# Mutational analysis of a minibinder against a Sulfuracidifex exosome protein

The target is an exosome protein from Sulfuracidifex.

Target sequence: MSANKERGMKVPSSIEYSALRRYLESEEMKISLLTISVFCHETEDLGKIRKSIELVIPSAVEGEIRSDQVKGHFGNYITLLEYRFSKSLAVKAFQDILNKLSSADMIVIITTLSERMEKSKLYLRFDKQYLVAKGELTLKEGNDVVRIMVSFNGPYKEVIKELKQIASNRAMHNEARSTKLS

Starting minibinder sequence: MSLVELLRKIFGSEEELEHFAEILREISKNPTPEKLAELRDVIRKLARYYTSNSPNRPLIEEVAEALLSMDDEQLLRAGDEFAREALRRARRQ

Predicted complex (target, then binder):
Amino acid sequence: MSANKERGMKVPSSIEYSALRRYLESEEMKISLLTISVFCHETEDLGKIRKSIELVIPSAVEGEIRSDQVKGHFGNYITLLEYRFSKSLAVKAFQDILNKLSSADMIVIITTLSERMEKSKLYLRFDKQYLVAKGELTLKEGNDVVRIMVSFNGPYKEVIKELKQIASNRAMHNEARSTKLS
Amino acid sequence: MSLVELLRKIFGSEEELEHFAEILREISKNPTPEKLAELRDVIRKLARYYTSNSPNRPLIEEVAEALLSMDDEQLLRAGDEFAREALRRARRQ
Repeated sequence: MSANKERGMKVPSSIEYSALRRYLESEEMKISLLTISVFCHETEDLGKIRKSIELVIPSAVEGEIRSDQVKGHFGNYITLLEYRFSKSLAVKAFQDILNKLSSADMIVIITTLSERMEKSKLYLRFDKQYLVAKGELTLKEGNDVVRIMVSFNGPYKEVIKELKQIASNRAMHNEARSTKLS
Repeated sequence: MSLVELLRKIFGSEEELEHFAEILREISKNPTPEKLAELRDVIRKLARYYTSNSPNRPLIEEVAEALLSMDDEQLLRAGDEFAREALRRARRQ
């Protein structure tokens, strides 16, 4: 039962994403916008949250950062922190995110993709606390999440094909690694 | 109710069902303990995802527990049966 989510989390996957990166940078399919947004509650350290995002997603240091403070239901203040990335910078940020996903989470995203896509926009949610405490991007539903929105130009069908290819390649990569232990 | 019919109620589209079936067939071609551990991790994550988004939480949890209690041979057999039935029913694009 403690079978190790951790095995997938440490595997480098930059080679698996090079074809996707070239495809996303081609004239046939591009990312127009990527946003990262998160609520920072009054008891939380905004600087720590920003630092964690930037360590996990290195391209975030080049993003356009905005923050708005709002008053919550009980009079407390909540800060909405948002990073915005356009065009080639959005592609770089998306690649950073994909490089941090475990094999299992990538498979889950692909397997549940219809629930995460609306027209040409992909929505991902990650555990805010795991990001801050462990430097991990771990899928989470509900509240207390870091939200990612990726807006694609035109039909996203080819992007889906590339993501499915990555998921398949990760299954084969794990196969190659396991044979070394016998 | 077959595992395919149950999972079809959970999955969002025929394309997603087919893609998952294809992954299971790749695992079945050359199964390893690491691939099966990854499959169990995927099952846990999918169960967690669907219980967060479905009123069928008790059924989803019961199915996930049943799958996760299987030994390697049982899980491979269930996965292979699922993949065959899902691909048999499939109509792609």

All structures and binding outcomes described here come from computation rather than experiment.

## 1. F11H + E34N + D41W

This combination is expected to hurt binding. In the starting design, which is the first parent, binder F11 rests against target T111 and binder D41 against target A104, while E34 has no lasting partner. The variant cannot be placed reliably on the target. A more polar ring at 11 or a bulky indole at 41 could be responsible, but the effects cannot be separated.

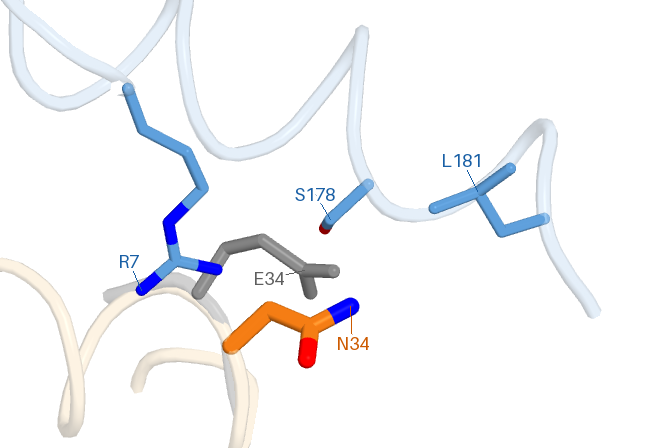
E34N near target R7, S178 and L181, with the variant superimposed on the parent's pose (old side chain gray, new one orange, target residues blue). Each close-up shows one of several predicted models, with close polar atoms joined by dashes; some don't hold up in repeat predictions, and the text doesn't count them.

## 2. S13A + E16Y + N30Q

By the model, this variant is less likely to bind, and its position on the target is uncertain. In the parent, binder S13 grazes target S114, and binder N30 hydrogen-bonds to target E175. Binder E16 lies against T111 and hydrogen-bonds to S114, including its backbone. Replacing that carboxylate with an aromatic ring is one plausible cause.

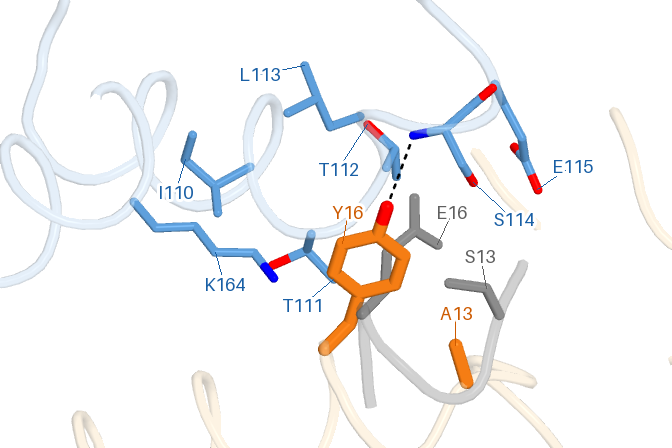
E16Y and S13A beside target I110 to E115 and K164.

## 3. R44V + S52A

Together, these helix 3 mutations are expected to hurt. Binder R44 has no persistent contact in the parent, and S52 touches the target loop residue E141. No dependable pose emerges for the variant, a result that so small a share of the interface does little to explain. The starting design remains the parent.

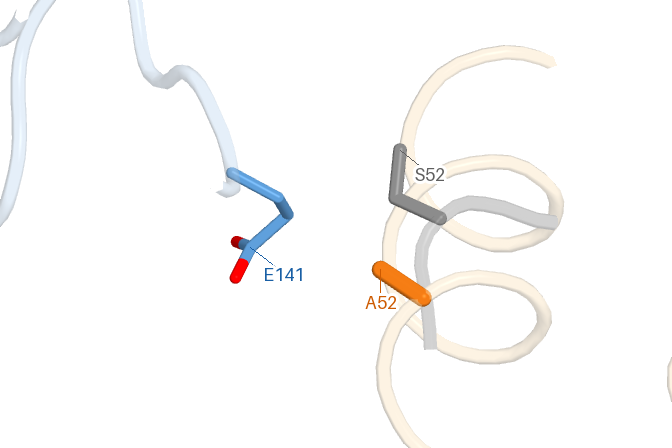
S52A next to target E141.

## 4. E16D + S52R

The model finds this variant far more likely to bind, and it becomes the parent. D16, in binder helix 2, keeps the glutamate's interactions with target T111 and S114, adds contact with T112 and gains a hydrogen bond to the L113 backbone. Aspartate is one methylene shorter, which may seat its carboxylate better against the backbone amides.

Binder R52 touches target E141, as serine did, with no salt bridge evident. Nearby, binder Y49 gains a hydrogen bond to target E115, while binder K45 loses packing against D105. This variant alone cannot divide the credit between the mutations.

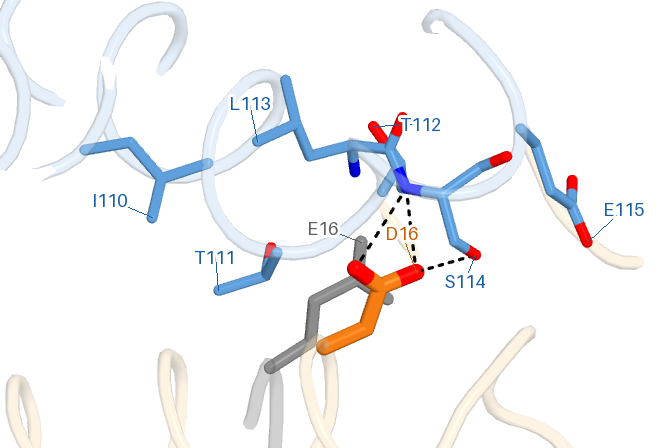
E16D against target I110 to E115.

## 5. H19N

H19N is expected to help and is carried forward. The binder histidine lies against target I110 and hydrogen-bonds to its backbone. Asparagine preserves both interactions and also contacts and hydrogen-bonds to target K164. Its amide can both donate and accept, so the gain probably comes from the added link to the lysine.

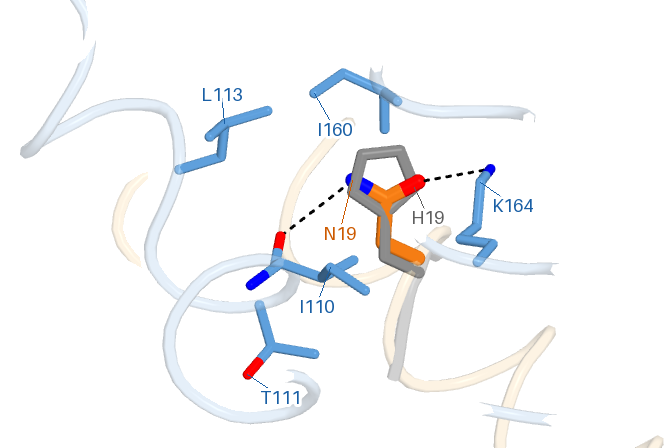
H19N among target I110, T111, L113, I160 and K164.

## 6. F20A

Removing this helix 2 ring leaves predicted binding about the same. The binder still contacts target T111 through alanine, suggesting that the aromatic bulk adds little at the interface. The parent keeps F20.

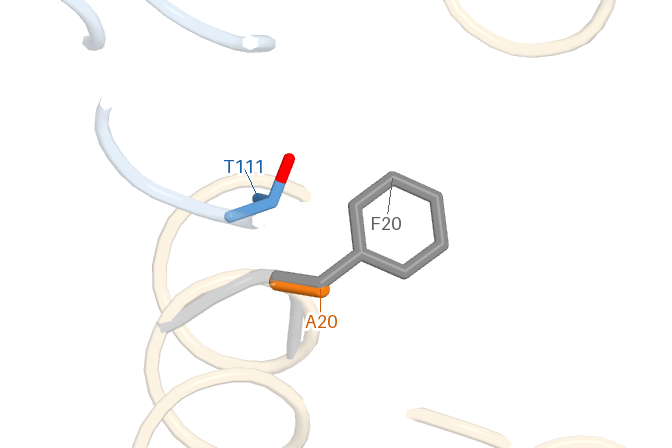
F20A beside target T111, with the parent binder superimposed on the variant's pose.

## 7. V42I + Y50L + R52Y

These helix 3 mutations are expected to hurt considerably. Binder I42 retains valine's contacts with target A104 and I107, and Y52 still touches E141. Binder Y50, however, lies against target T112 and hydrogen-bonds to the T111 backbone, whereas leucine has no hydroxyl and only brushes T112.

Binder E38 also loses contact with target S103, and binder K45 with V108. The helix appears to sit less snugly, although no single mutation can be blamed.

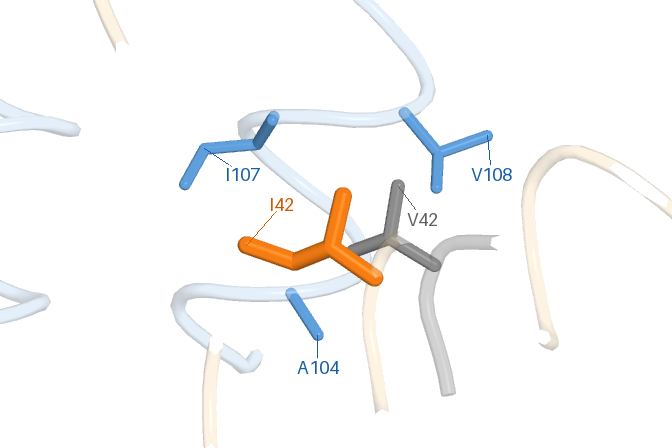
V42I facing target A104, I107 and V108.

## 8. D16E

Restoring glutamate makes the binder much less likely to bind, by the model. The variant has no reliable pose, in contrast to the parent, where D16 meets target T111 and T112 and hydrogen-bonds to L113 and S114. Because the charge is unchanged and R52 is still present, the result points to side-chain length. It also suggests that E16D contributed substantially to variant 4.

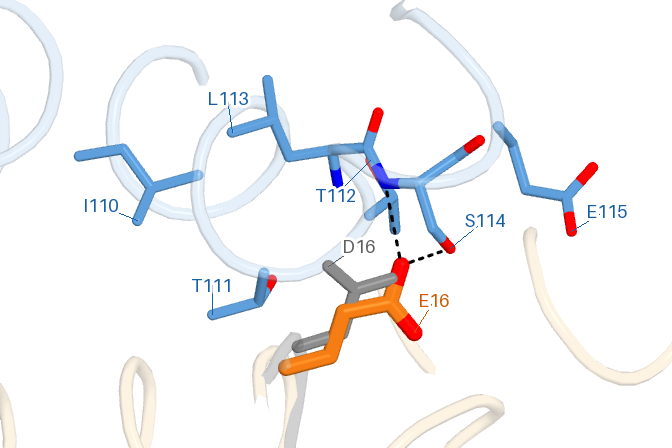
D16E alongside target I110 to E115.

## 9. L46I

A large loss in predicted binding follows from L46I. Leucine, in binder helix 3, sits against target V108, while isoleucine only skims V108 and T111. Its neighbors suffer too: binder K45 loses contact with target A104, and binder Y49 and Y50 lose their hydrogen bonds to E115 and the T111 backbone, respectively. The two side chains are isomers, so branching closer to the backbone probably disturbs how the helix lies on the target.

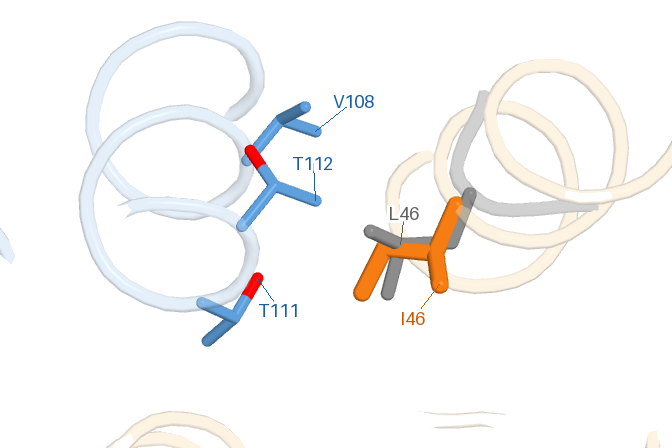
L46I opposite target V108, T111 and T112.

## 10. G12L + S13L + T32F

The model rates this set of loop mutations as far less likely to bind and cannot settle on a pose. In the parent, binder G12 lightly contacts target S114 and E115, S13 brushes S114, and T32 has no stable partner. Leucines may crowd the region near D16, or the loop may need glycine's flexibility, but these slight contacts do not establish a cause.

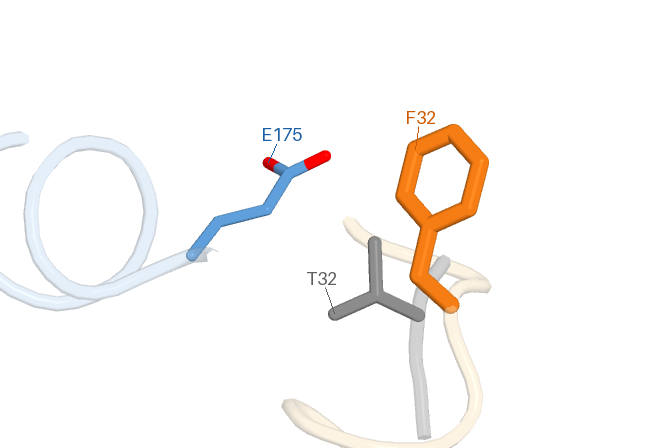
T32F near target E175, with the variant superimposed on the parent's pose.

## 11. D16L + L39F + L46M

This variant is expected to hurt binding severely, and its placement is unresolved. Leucine at binder position 16 cannot reproduce aspartate's side-chain hydrogen bonds to target L113 and S114. L46M also alters the sensitive contact with target V108, while L39 has no consistent partner on the target. Losing D16 could be enough, given variant 8, but the other mutations may contribute.

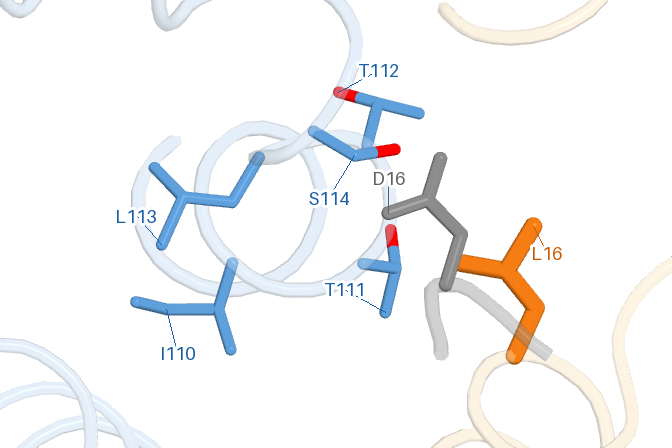
D16L beside target I110 to S114.

## 12. N19E + E34R + R52K

Binding becomes less likely with these mutations, according to the model. Binder E19 contacts target I110, T111 and K164 but lacks asparagine's hydrogen bonds to I110 and K164. Binder R34 newly touches target N174 and hydrogen-bonds to its backbone, and K52 stays against E141.

The salt bridge to target K164 shifts from binder E22 to E15. Binder E26 moves from target S168 to M172, and D41 gains contact with A104. The lost hydrogen bonds at 19 may outweigh the new contacts, though that mutation is not tested alone.

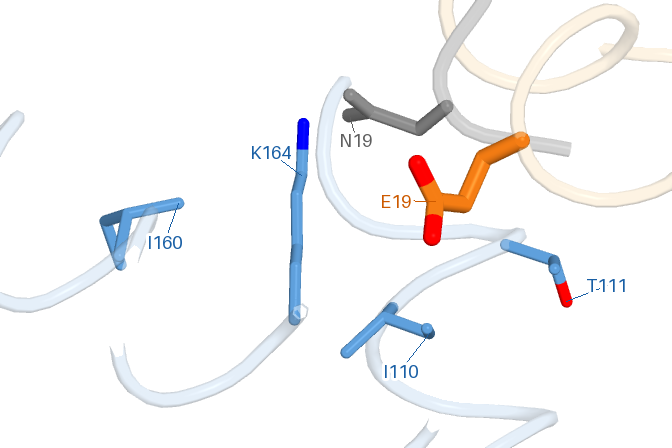
N19E among target I110, T111, I160 and K164.

## 13. F11M + E26N + E38V

This combination is expected to help, and all three mutations enter the parent. Binder M11, like phenylalanine, only grazes target T111. N26 keeps its contact with target S168 and adds a hydrogen bond to it. V38 gives up a hydrogen bond to the target A104 backbone but still sits against S103 and A104, a patch that may suit a small nonpolar group.

Binder E22, I23 and L46 gain packing against target K164, I110 and T111, respectively. Binder Y50 loses its hydrogen bond to the T111 backbone, so that bond appears dispensable. The benefit can only be assigned to the mutations as a group.

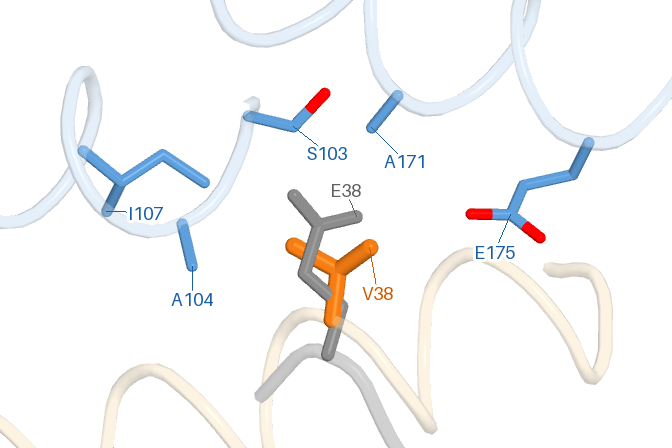
E38V near target S103, A104, I107, A171 and E175.

## 14. N19H

Returning to histidine is expected to make little difference, so N19 stays. Binder H19 contacts target I110, L113 and K164, and binder E34 gains contact with A171. Unlike the histidine replaced in variant 5, this one hydrogen-bonds to K164. That bond may therefore matter more than which residue supplies it.

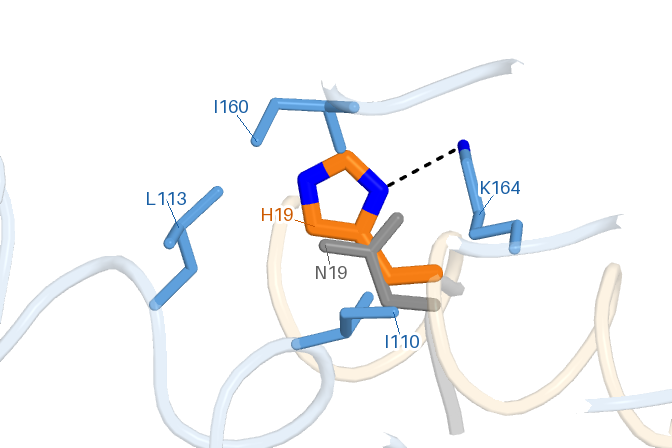
N19H among target I110, L113, I160 and K164.

## 15. I23S

The model finds I23S about as likely to bind as the parent, which is retained. Isoleucine, in binder helix 2, rests against target I107, I110 and K164, while serine only brushes I107 and I110. Binder N19 gains contact with target T111. Binder D16 loses its contacts with T111 and T112 and its bond to the L113 backbone, and approaches the similarly charged E115. The contacts do not explain why these losses are tolerated.

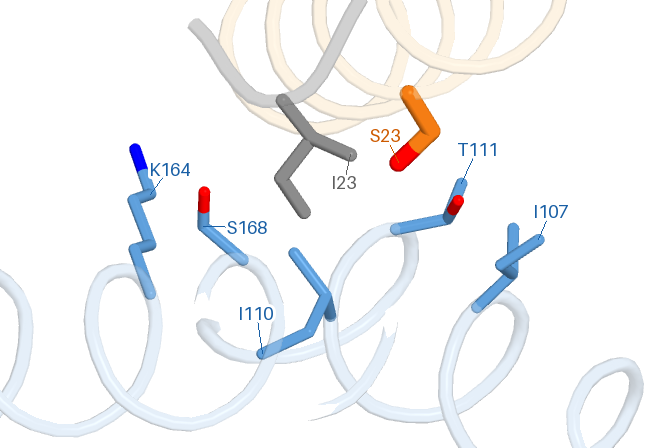
I23S facing target I107, I110, T111, K164 and S168.

## The final design and the target's preferences

The best design is variant 13, which carries F11M + E16D + H19N + E26N + E38V + S52R. It has a confidently modelled interface and is predicted to be far more likely to bind than the starting design.

Final sequence: MSLVELLRKIMGSEEDLENFAEILRNISKNPTPEKLAVLRDVIRKLARYYTRNSPNRPLIEEVAEALLSMDDEQLLRAGDEFAREALRRARRQ

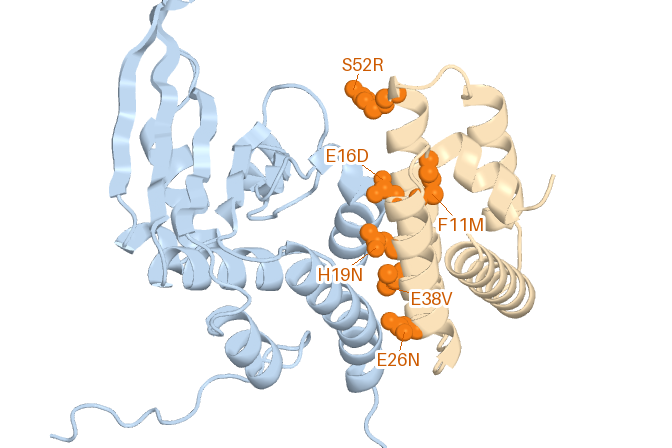
The final complex, with the target in pale blue, the binder in pale orange and the side chains that differ from the start as orange spheres.

On binder helix 2, the predictions favor aspartate at 16, hydrogen-bonded to target S114 and the L113 backbone. Position 19 suits a neutral polar residue that can hydrogen-bond to target K164, which also forms a salt bridge with binder E22. Asparagine at 26 bonds to target S168, although its benefit is not isolated. Positions 20 and 23 each tolerate a small side chain.

On helix 3, the predictions favor leucine at 46 against target V108 and T111. The best design also places valines at 38 and 42 over target A104, pairs K45 with target D105, and lays Y49 and Y50 against T112, though none of these is tested alone.

The clearest changes to avoid are lengthening D16 to glutamate and replacing L46 with isoleucine. Nonpolar or aromatic residues at 16, glutamate at 19, leucine at 50 and bulky loop residues at 12 and 13 also warrant caution, since each appears only in a combination predicted to weaken binding.